Designing an antibody Fv against a BrnT family toxin

The target was a BrnT family toxin from an Anaerolineales bacterium: MEFEWDEQKAQGNILKHRIHFRQVIPAFFDPFRLEYADPEQSEERIRLIGQVQGRIVFVVYTWRGDAVRIISARKATKDEREKYNAG

The starting Fv, numbered sequentially along each chain, was: VH: QVQLVQSGAEVKKPGASVKVSCKASGYLFLVYLIHWVRQAPGQGLEWMGRIIVVVGITKYAPRLQDRVTMTRDTSTSTVYMELSSLRSEDTAVYYCASAWEGEYYWGQGTTVTVSS VL: DVVMTQSPLSLPVTLGQPASISCKSSQSLVDSDGRNYLNWFQQRPGQSPRRLIYQASIRVPGVPDRFSGSGSGTDFTLKISRVEAEDVGVYYCLQDFYDPRLFGQGTRLEIK

A model of the two together, with the target as the first chain:
């Protein structure tokens, strides 16, 4: 599975959330991750709640070709962690 | 190693429907995106559509959009392609395929023959 | 819709000689980041297709280095530096930048 992103958005994500997109790649291989469609976007964006090294992250991505294109990444909120742990 | 195993060959009459299954094995939780591609005898490859497995979101080729439906059953790691209102030109080998680490893993193909 | 045109459609080649296959797209396949969404597939007789090249030039792991891809935008080329008997088959380009995804017509490579 291939991953890509806009480099300017990745830099902005570091400034805003202290997370580089590369750091959240392991969440895509979390067998307990939650994924669901983003109902407010015209393109087919997918939200993912998953674990990286004991931390729960929230990732927004889309498909470009056969690559996952990461759009944003941040730490999960309390409610998002509760969804992950309940699931 | 991802493996895609498809259902067996089918013979159908014009106007019928066919439903082909594609079961993923190996690393079950790593199957994200399944494409369906068909090939009529002596012809090239035609992309039919794809399904994003976990969320069930589909996109179909415009030529087939009115007749094709793709679904999944996550409990059995199986995706389905159903083609309705079959015509003789739908005679083809039907493949499911998934991309993994740059490679394309293909099912073995399912021959569908449409004849009167 | 995007039109994908391959040439030649039939390519007889002598063993050990180079081969070159062209794929042209009616619309640009390069995104704003410089990525080209063009794939090359090989289908040997009686087999499922396999991907050789993605993003125009990136060889899939395990594909022999005699296969190479080049090009950008609308014009793409697959080259085989020294054709071997196992290279017999049909070669397809595929664009995956636009929906629907579209294959070229195929190029049948044969040993003459």
């Amino acid at each position: 599975m291939e991953f890509e992103w806009d480099e300017q958005k990745a830099q902005g994500n570091i400034l805003k959330h202290r997370i580089h997109f590369r750091q959240v790649i392991p969440a895509f291989f979390d067998p307990f991750r939650l994924e669901y469609a983003d109902p407010e976007q015209s393109e087919e964006r997918i939200r993912l709640i998953g674990q990286v090294q004991g931390r729960i992250v929230f990732v927004v991505y889309t498909w470009r070709g056969d690559a996952v294109r990461i759009i944003s990444a941040r730490k999960a909120t309390k409610d998002e962690r509760e969804k992950y742990n309940a699931g | 190693q991802v493996q895609l195993v498809q259902s067996g060959a089918e013979v159908k009459k014009p106007g019928a429907s066919v439903k082909v299954s594609c079961k993923a094995s190996g690393y079950l939780f790593l199957v994200y995106l399944i494409h369906w591609v068909r090939q009529a005898p002596g012809q090239g490859l035609e992309w039919m559509g794809r399904i994003i497995v976990v969320v069930g979101i589909t996109k179909y080729a415009p030529r087939l959009q009115d007749r094709v439906t793709m679904t999944r059953d996550t409990s059995t790691s199986t995706v389905y392609m159903e083609l309705s209102s079959l015509r003789s030109e739908d005679t083809a080998v039907y493949y499911c395929a998934s991309a993994w680490e740059g490679e394309y893993y293909w099912g073995q193909g399912t021959t569908v023959t449409v004849s009167s | 819709d995007v039109v994908m045109t391959q040439s030649p459609l039939s390519l007889p080649v002598t063993l050990g000689q180079p081969a070159s296959i062209s794929c042209k797209s009616s619309q640009s396949l390069v995104d704003s980041d410089g990525r080209n969404y063009l794939n090359w597939f090989q289908q040997r007789p009686g087999q499922s297709p396999r991907r050789l090249i993605y993003q125009a030039s990136i060889r899939v792991p395990g594909v022999p280095d005699r296969f190479s891809g080049s090009g950008s935008g609308t014009d793409f080329t697959l080259k085989i530096s020294r054709v071997e008997a196992e290279d017999v088959g049909v070669y397809y380009c595929l664009q995956d930048f636009y929906d629907p995804r579209l294959f070229g017509q195929g190029t049948r490579l044969e040993i003459k």

All structures here were computed, so every binding outcome is a prediction rather than a measurement.

Trial 1. My read on light-chain R to K at position 101 was probably no real difference in predicted affinity. In CDR-L3, R101 had hydrogen-bonded to the target's G65 backbone and formed a salt bridge with its D66, whereas K only grazed G65. Those contacts seemed dispensable, and R stayed.

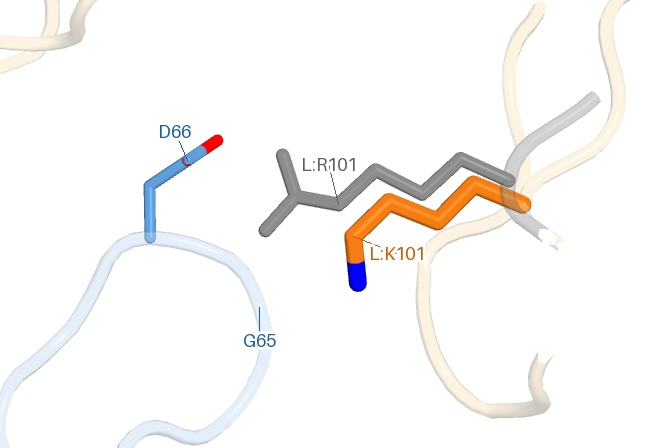
Light-chain R to K at position 101 near target G65 and D66, with the old side chain gray, the new one orange and target residues blue. In every panel, a dashed line is a polar contact in that particular model; the discussion ignores those that don't recur across predictions.

Trial 2. On this prediction, heavy-chain Y to W at position 104 would strengthen binding. Both CDR-H3 rings packed against target D66 and hydrogen-bonded to it. Elsewhere, light-chain Q55 gained a hydrogen bond to target E4, while those to target E2 and E35 disappeared. The contacts did not clearly explain the gain, but W104 was carried forward.

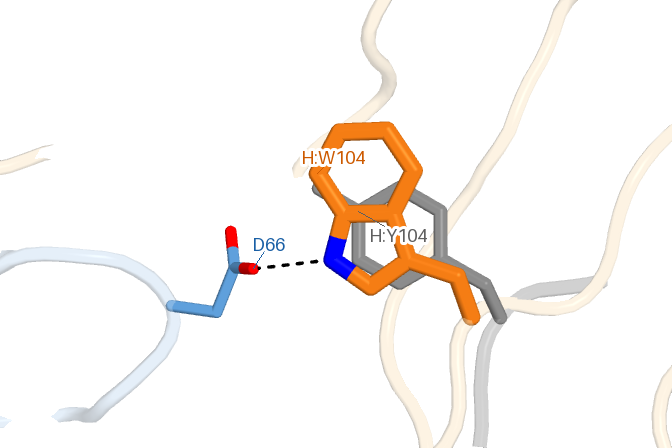
Heavy-chain Y to W at position 104, beside target D66.

Trial 3. With heavy-chain W to K at position 104, the modelled interaction was disfavoured. Despite its complementary charge, K scarcely reached target D66. An aromatic ring bearing a hydrogen-bond donor apparently suited this spot better than a flexible cation, so W remained.

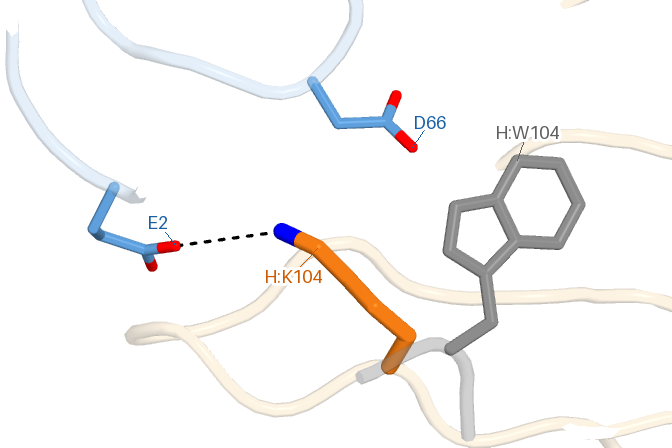
Heavy-chain W to K at position 104, with target E2 and D66.

Trial 4. Given heavy-chain V to N at positions 54 and 55, K to N at 59 and W to N at 104, the binder was expected to bind far worse. No reliable pose emerged. The valines had rested against target E35, with V55 also covering Y36 and I46, while K59 had only brushed target E44. Losing nonpolar packing there and at W104 plausibly hurt, but no mutation was isolated, and all were dropped.

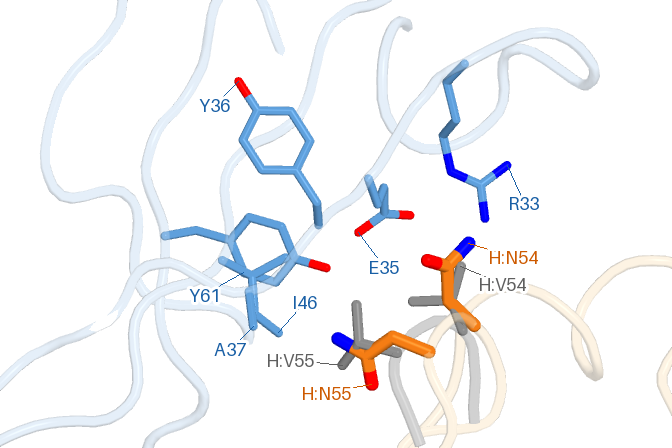
Heavy-chain V to N at positions 54 and 55, overlaid on the earlier pose near target E35, Y36 and I46.

Trial 5. In the variant with light-chain D to E at position 96, predicted recognition was poorer. Both CDR-L3 acids lay against target G65, close to the negatively charged D66. E added a hydrogen bond to the D66 backbone, but the longer acid may have fitted less comfortably beside a like charge. D stayed.

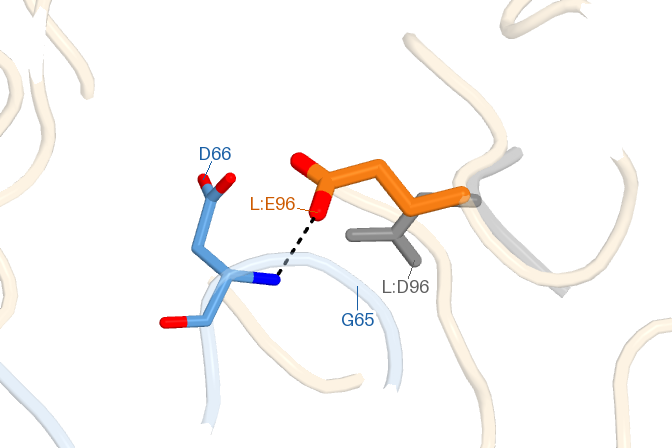
Light-chain D to E at position 96, beside target G65 and D66.

Trial 6. For heavy-chain F to S at position 29, I to D at 52 and W to Y at 104, plus light-chain D to S at 96, my prediction was little change in affinity. Heavy-chain position 29 lost only marginal contact, and Y104 still held target D66. Heavy-chain D52 traded packing on target I46 and W63 for a hydrogen bond to W63. Light-chain S96 removed a like charge and made a backbone hydrogen bond with target G65. Gains and losses may have cancelled, and none was kept.

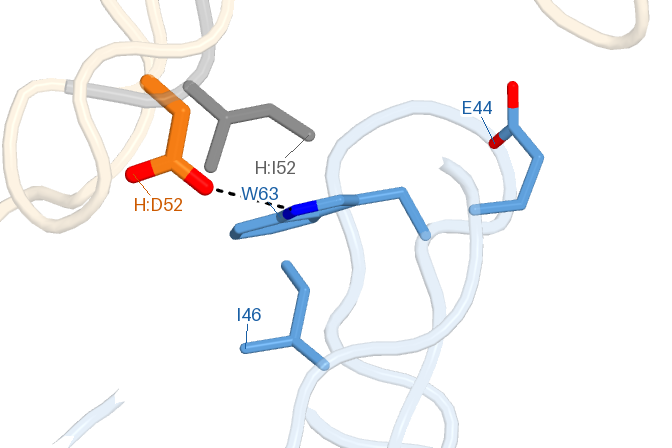
Heavy-chain I to D at position 52, with target E44, I46 and W63.

Trial 7. According to the prediction, heavy-chain V to S at position 54 would make binding stronger. In CDR-H2, V had merely packed against target E35, while S kept that contact and added a hydrogen bond. A hydroxyl probably made a better neighbour for the carboxylate. This became the best design so far.

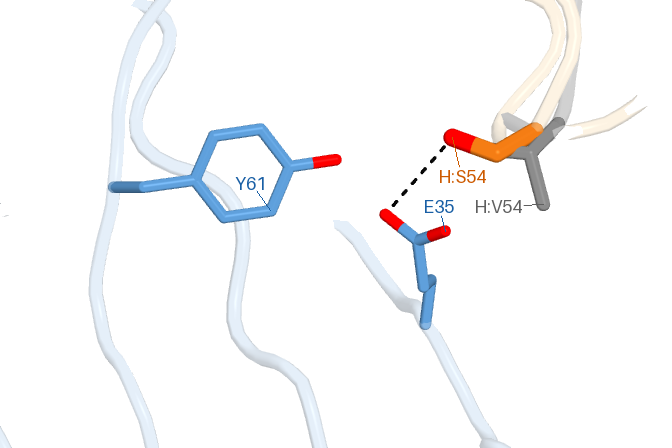
Heavy-chain V to S at position 54, near target E35 and Y61.

Trial 8. Under heavy-chain H to R at position 35, the computed interaction was less favourable. A hydrogen bond to target D66 became a salt bridge, but light-chain R101 lost its hold on target G65 and D66. The long arginine may have crowded an already occupied site, and H was retained.

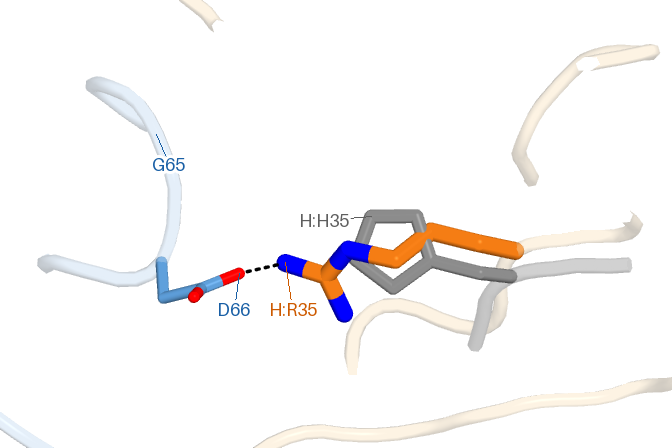
Heavy-chain H to R at position 35, near target G65 and D66.

Trial 9. If given heavy-chain I to K at position 52, I to V at 57 and A to N at 99, plus light-chain Y to F at 37, the binder would likely bind far worse. It could not be placed with confidence. The heavy-chain residues had packed against target I46 and W63, E44, and D66, respectively, and light-chain Y37 had hydrogen-bonded to target E4. This trial could not apportion blame, and the set was discarded.

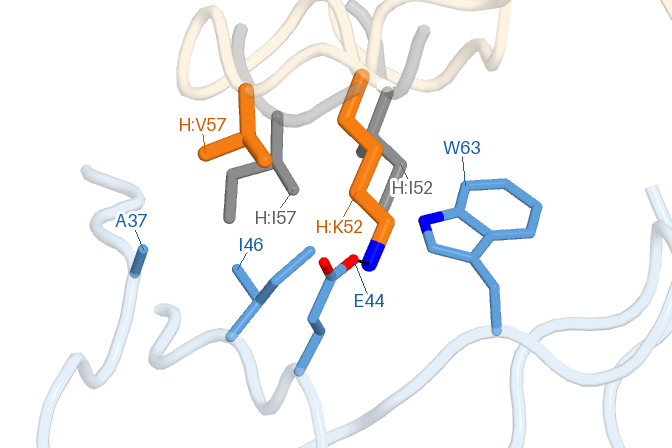
Heavy-chain I to K at position 52 and I to V at 57, with target A37, E44, I46 and W63.

Trial 10. With heavy-chain I to V at position 57 alone, modelled recognition was intact. The shorter side chain gave up packing on target E44 and only skimmed it and A37, making this an unlikely cause of the preceding loss. I57 stayed.

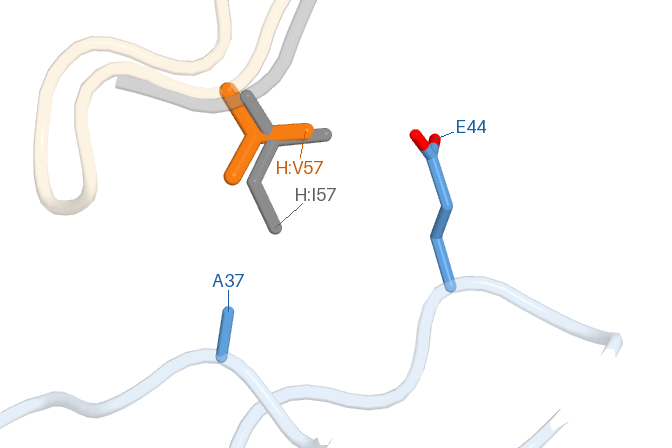
Heavy-chain I to V at position 57, near target A37 and E44.

Trial 11. I read heavy-chain I to L at position 57 as making no real difference to predicted affinity. Its packing moved from target E44 to A37. This position seemed tolerant of different aliphatic shapes, and L was not adopted.

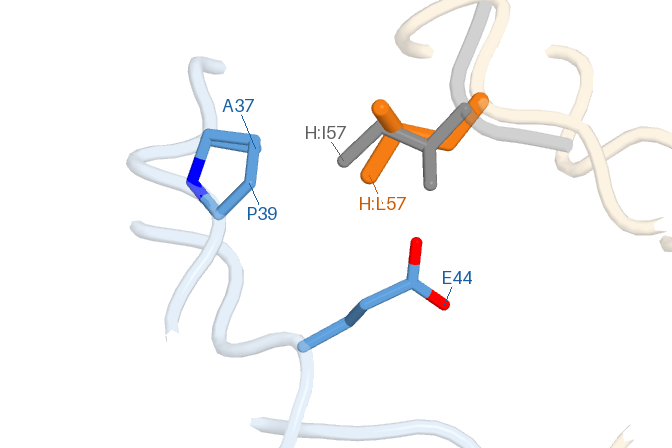
Heavy-chain I to L at position 57, with target A37, P39 and E44.

Trial 12. On this prediction, heavy-chain Y to M at position 27 would leave binding much the same. Neither CDR-H1 side chain touched the target consistently, which probably explained the indifference. Y remained.

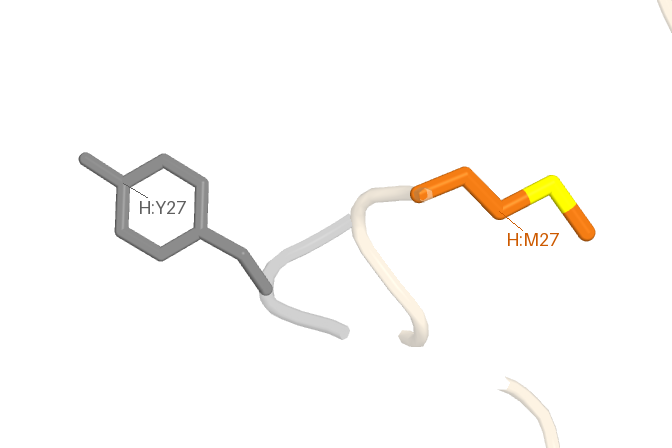
Heavy-chain Y to M at position 27, with the old binder overlaid on the new pose and no target residue near enough to draw.

Trial 13. Under heavy-chain L to W at position 30, Y to L at 32 and W to Y at 104, plus light-chain D to S at 96, the modelled interaction was favoured. In CDR-H1, L30 had offered a backbone hydrogen bond to target R33. W30 instead spread across target F29, P31 and R33 and hydrogen-bonded to the F28 backbone. Heavy-chain position 32 still only brushed target W63, Y104 held target D66, and S54 gained a hydrogen bond to target Y61. Light-chain S96 removed the like charge near D66. The broad indole was a plausible contributor, though never tested alone, and all four mutations were carried forward.

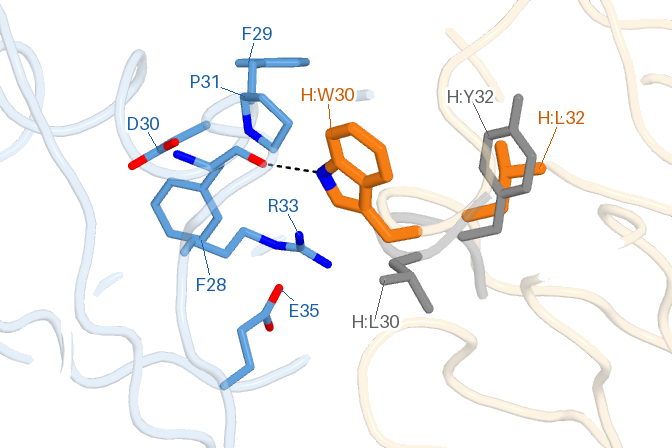
Heavy-chain L to W at position 30 and Y to L at 32, near target F28, F29, P31 and R33.

Trial 14. Given light-chain Y to F at position 37 alone, the binder was expected to bind far worse. The CDR-L1 ring still lay against target R64 and G65, but without its hydroxyl it lost the hydrogen bond to target E4. That bond seemed crucial, and its loss could also have accounted for trial 9. Y was kept.

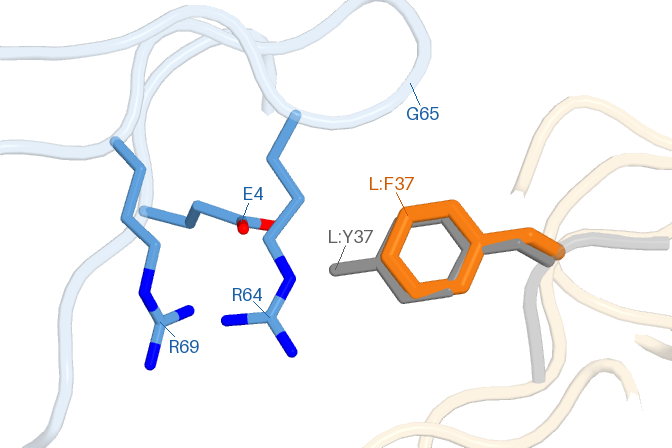
Light-chain Y to F at position 37, with target E4, R64, G65 and R69.

Trial 15. In the variant with heavy-chain R to S at position 50, predicted recognition was essentially unchanged. The CDR-H2 salt bridge to target E44 vanished with nothing in its place, suggesting that it had contributed little. R stayed.

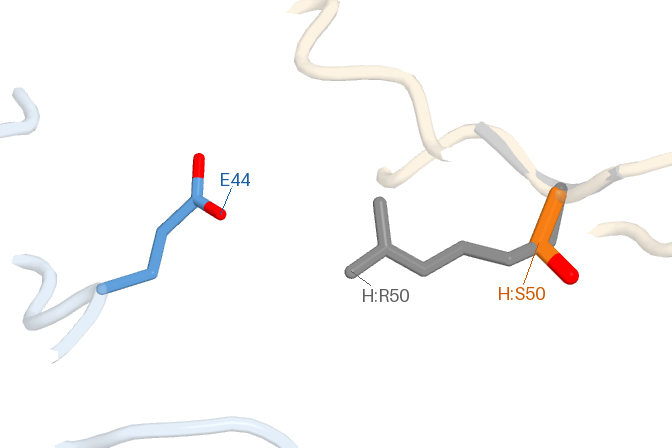
Heavy-chain R to S at position 50, near target E44.

Trial 16. My read on light-chain Y to H at position 54 was probably no shift in computed affinity. Either ring at this framework position made only glancing contact with target E2, so little seemed at stake. Y remained.

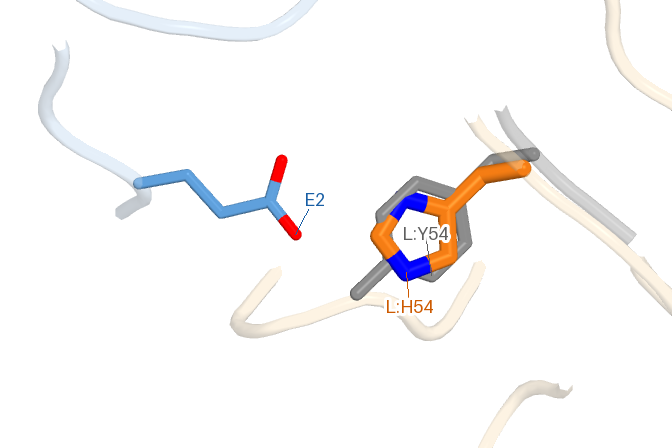
Light-chain Y to H at position 54, near target E2.

Trial 17. On this prediction, heavy-chain S to G at position 54 and V to L at 55, plus light-chain D to T at 33 and Y to K at 37, would make binding far weaker. No dependable pose was found. The mutations removed side chains that had hydrogen-bonded to target E35, Y61 and E4 and paired with target R69, and altered the one resting on target Y36 and I46. Losing light-chain Y37 may have sufficed, though the others could have contributed. None was kept.

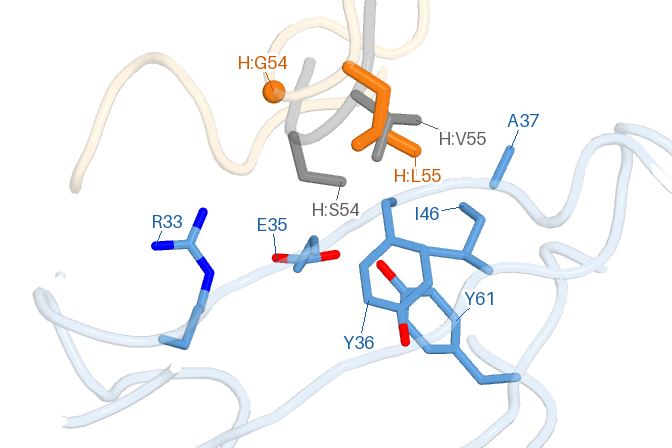
Heavy-chain S to G at position 54 and V to L at 55, overlaid on the earlier pose near target E35, Y36, I46 and Y61.

The overall best came from trial 13 and was predicted, with a confidently modelled interface, to bind far better than the start. It carried heavy-chain W30, L32 and S54 and light-chain S96, with heavy-chain position 104 back at Y: VH: QVQLVQSGAEVKKPGASVKVSCKASGYLFWVLLIHWVRQAPGQGLEWMGRIIVSVGITKYAPRLQDRVTMTRDTSTSTVYMELSSLRSEDTAVYYCASAWEGEYYWGQGTTVTVSS VL: DVVMTQSPLSLPVTLGQPASISCKSSQSLVDSDGRNYLNWFQQRPGQSPRRLIYQASIRVPGVPDRFSGSGSGTDFTLKISRVEAEDVGVYYCLQSFYDPRLFGQGTRLEIK

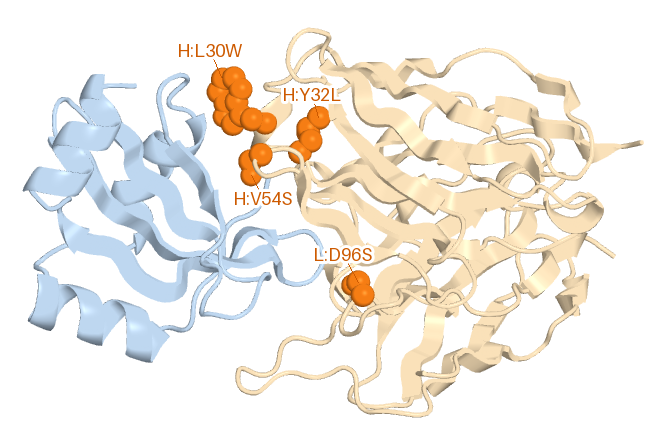
The final complex, with the target pale blue, the binder pale orange and side chains differing from the start as orange spheres.

The predictions most clearly favoured light-chain Y37, with its hydroxyl on target E4. Around target D66, they preferred Y or W at heavy-chain 104 and H at heavy-chain 35. Target E35 suited a small hydroxyl at heavy-chain 54. Heavy-chain W30 on the target's F29 and P31 patch and neutral light-chain S96 were supported only in combination. Nonpolar heavy-chain L33, I52 and V55 covered target W63, I46 and Y36, and light-chain D31 and D33 paired with target R69, though none was tested alone.

The predictions argued against removing the light-chain Y37 hydroxyl, lengthening the acid at light-chain 96, or placing a long cation at heavy-chain 35 or 104 simply because target D66 was acidic. Heavy-chain 27, 50 and 57 and light-chain 54 and 101 tolerated the single mutations tried.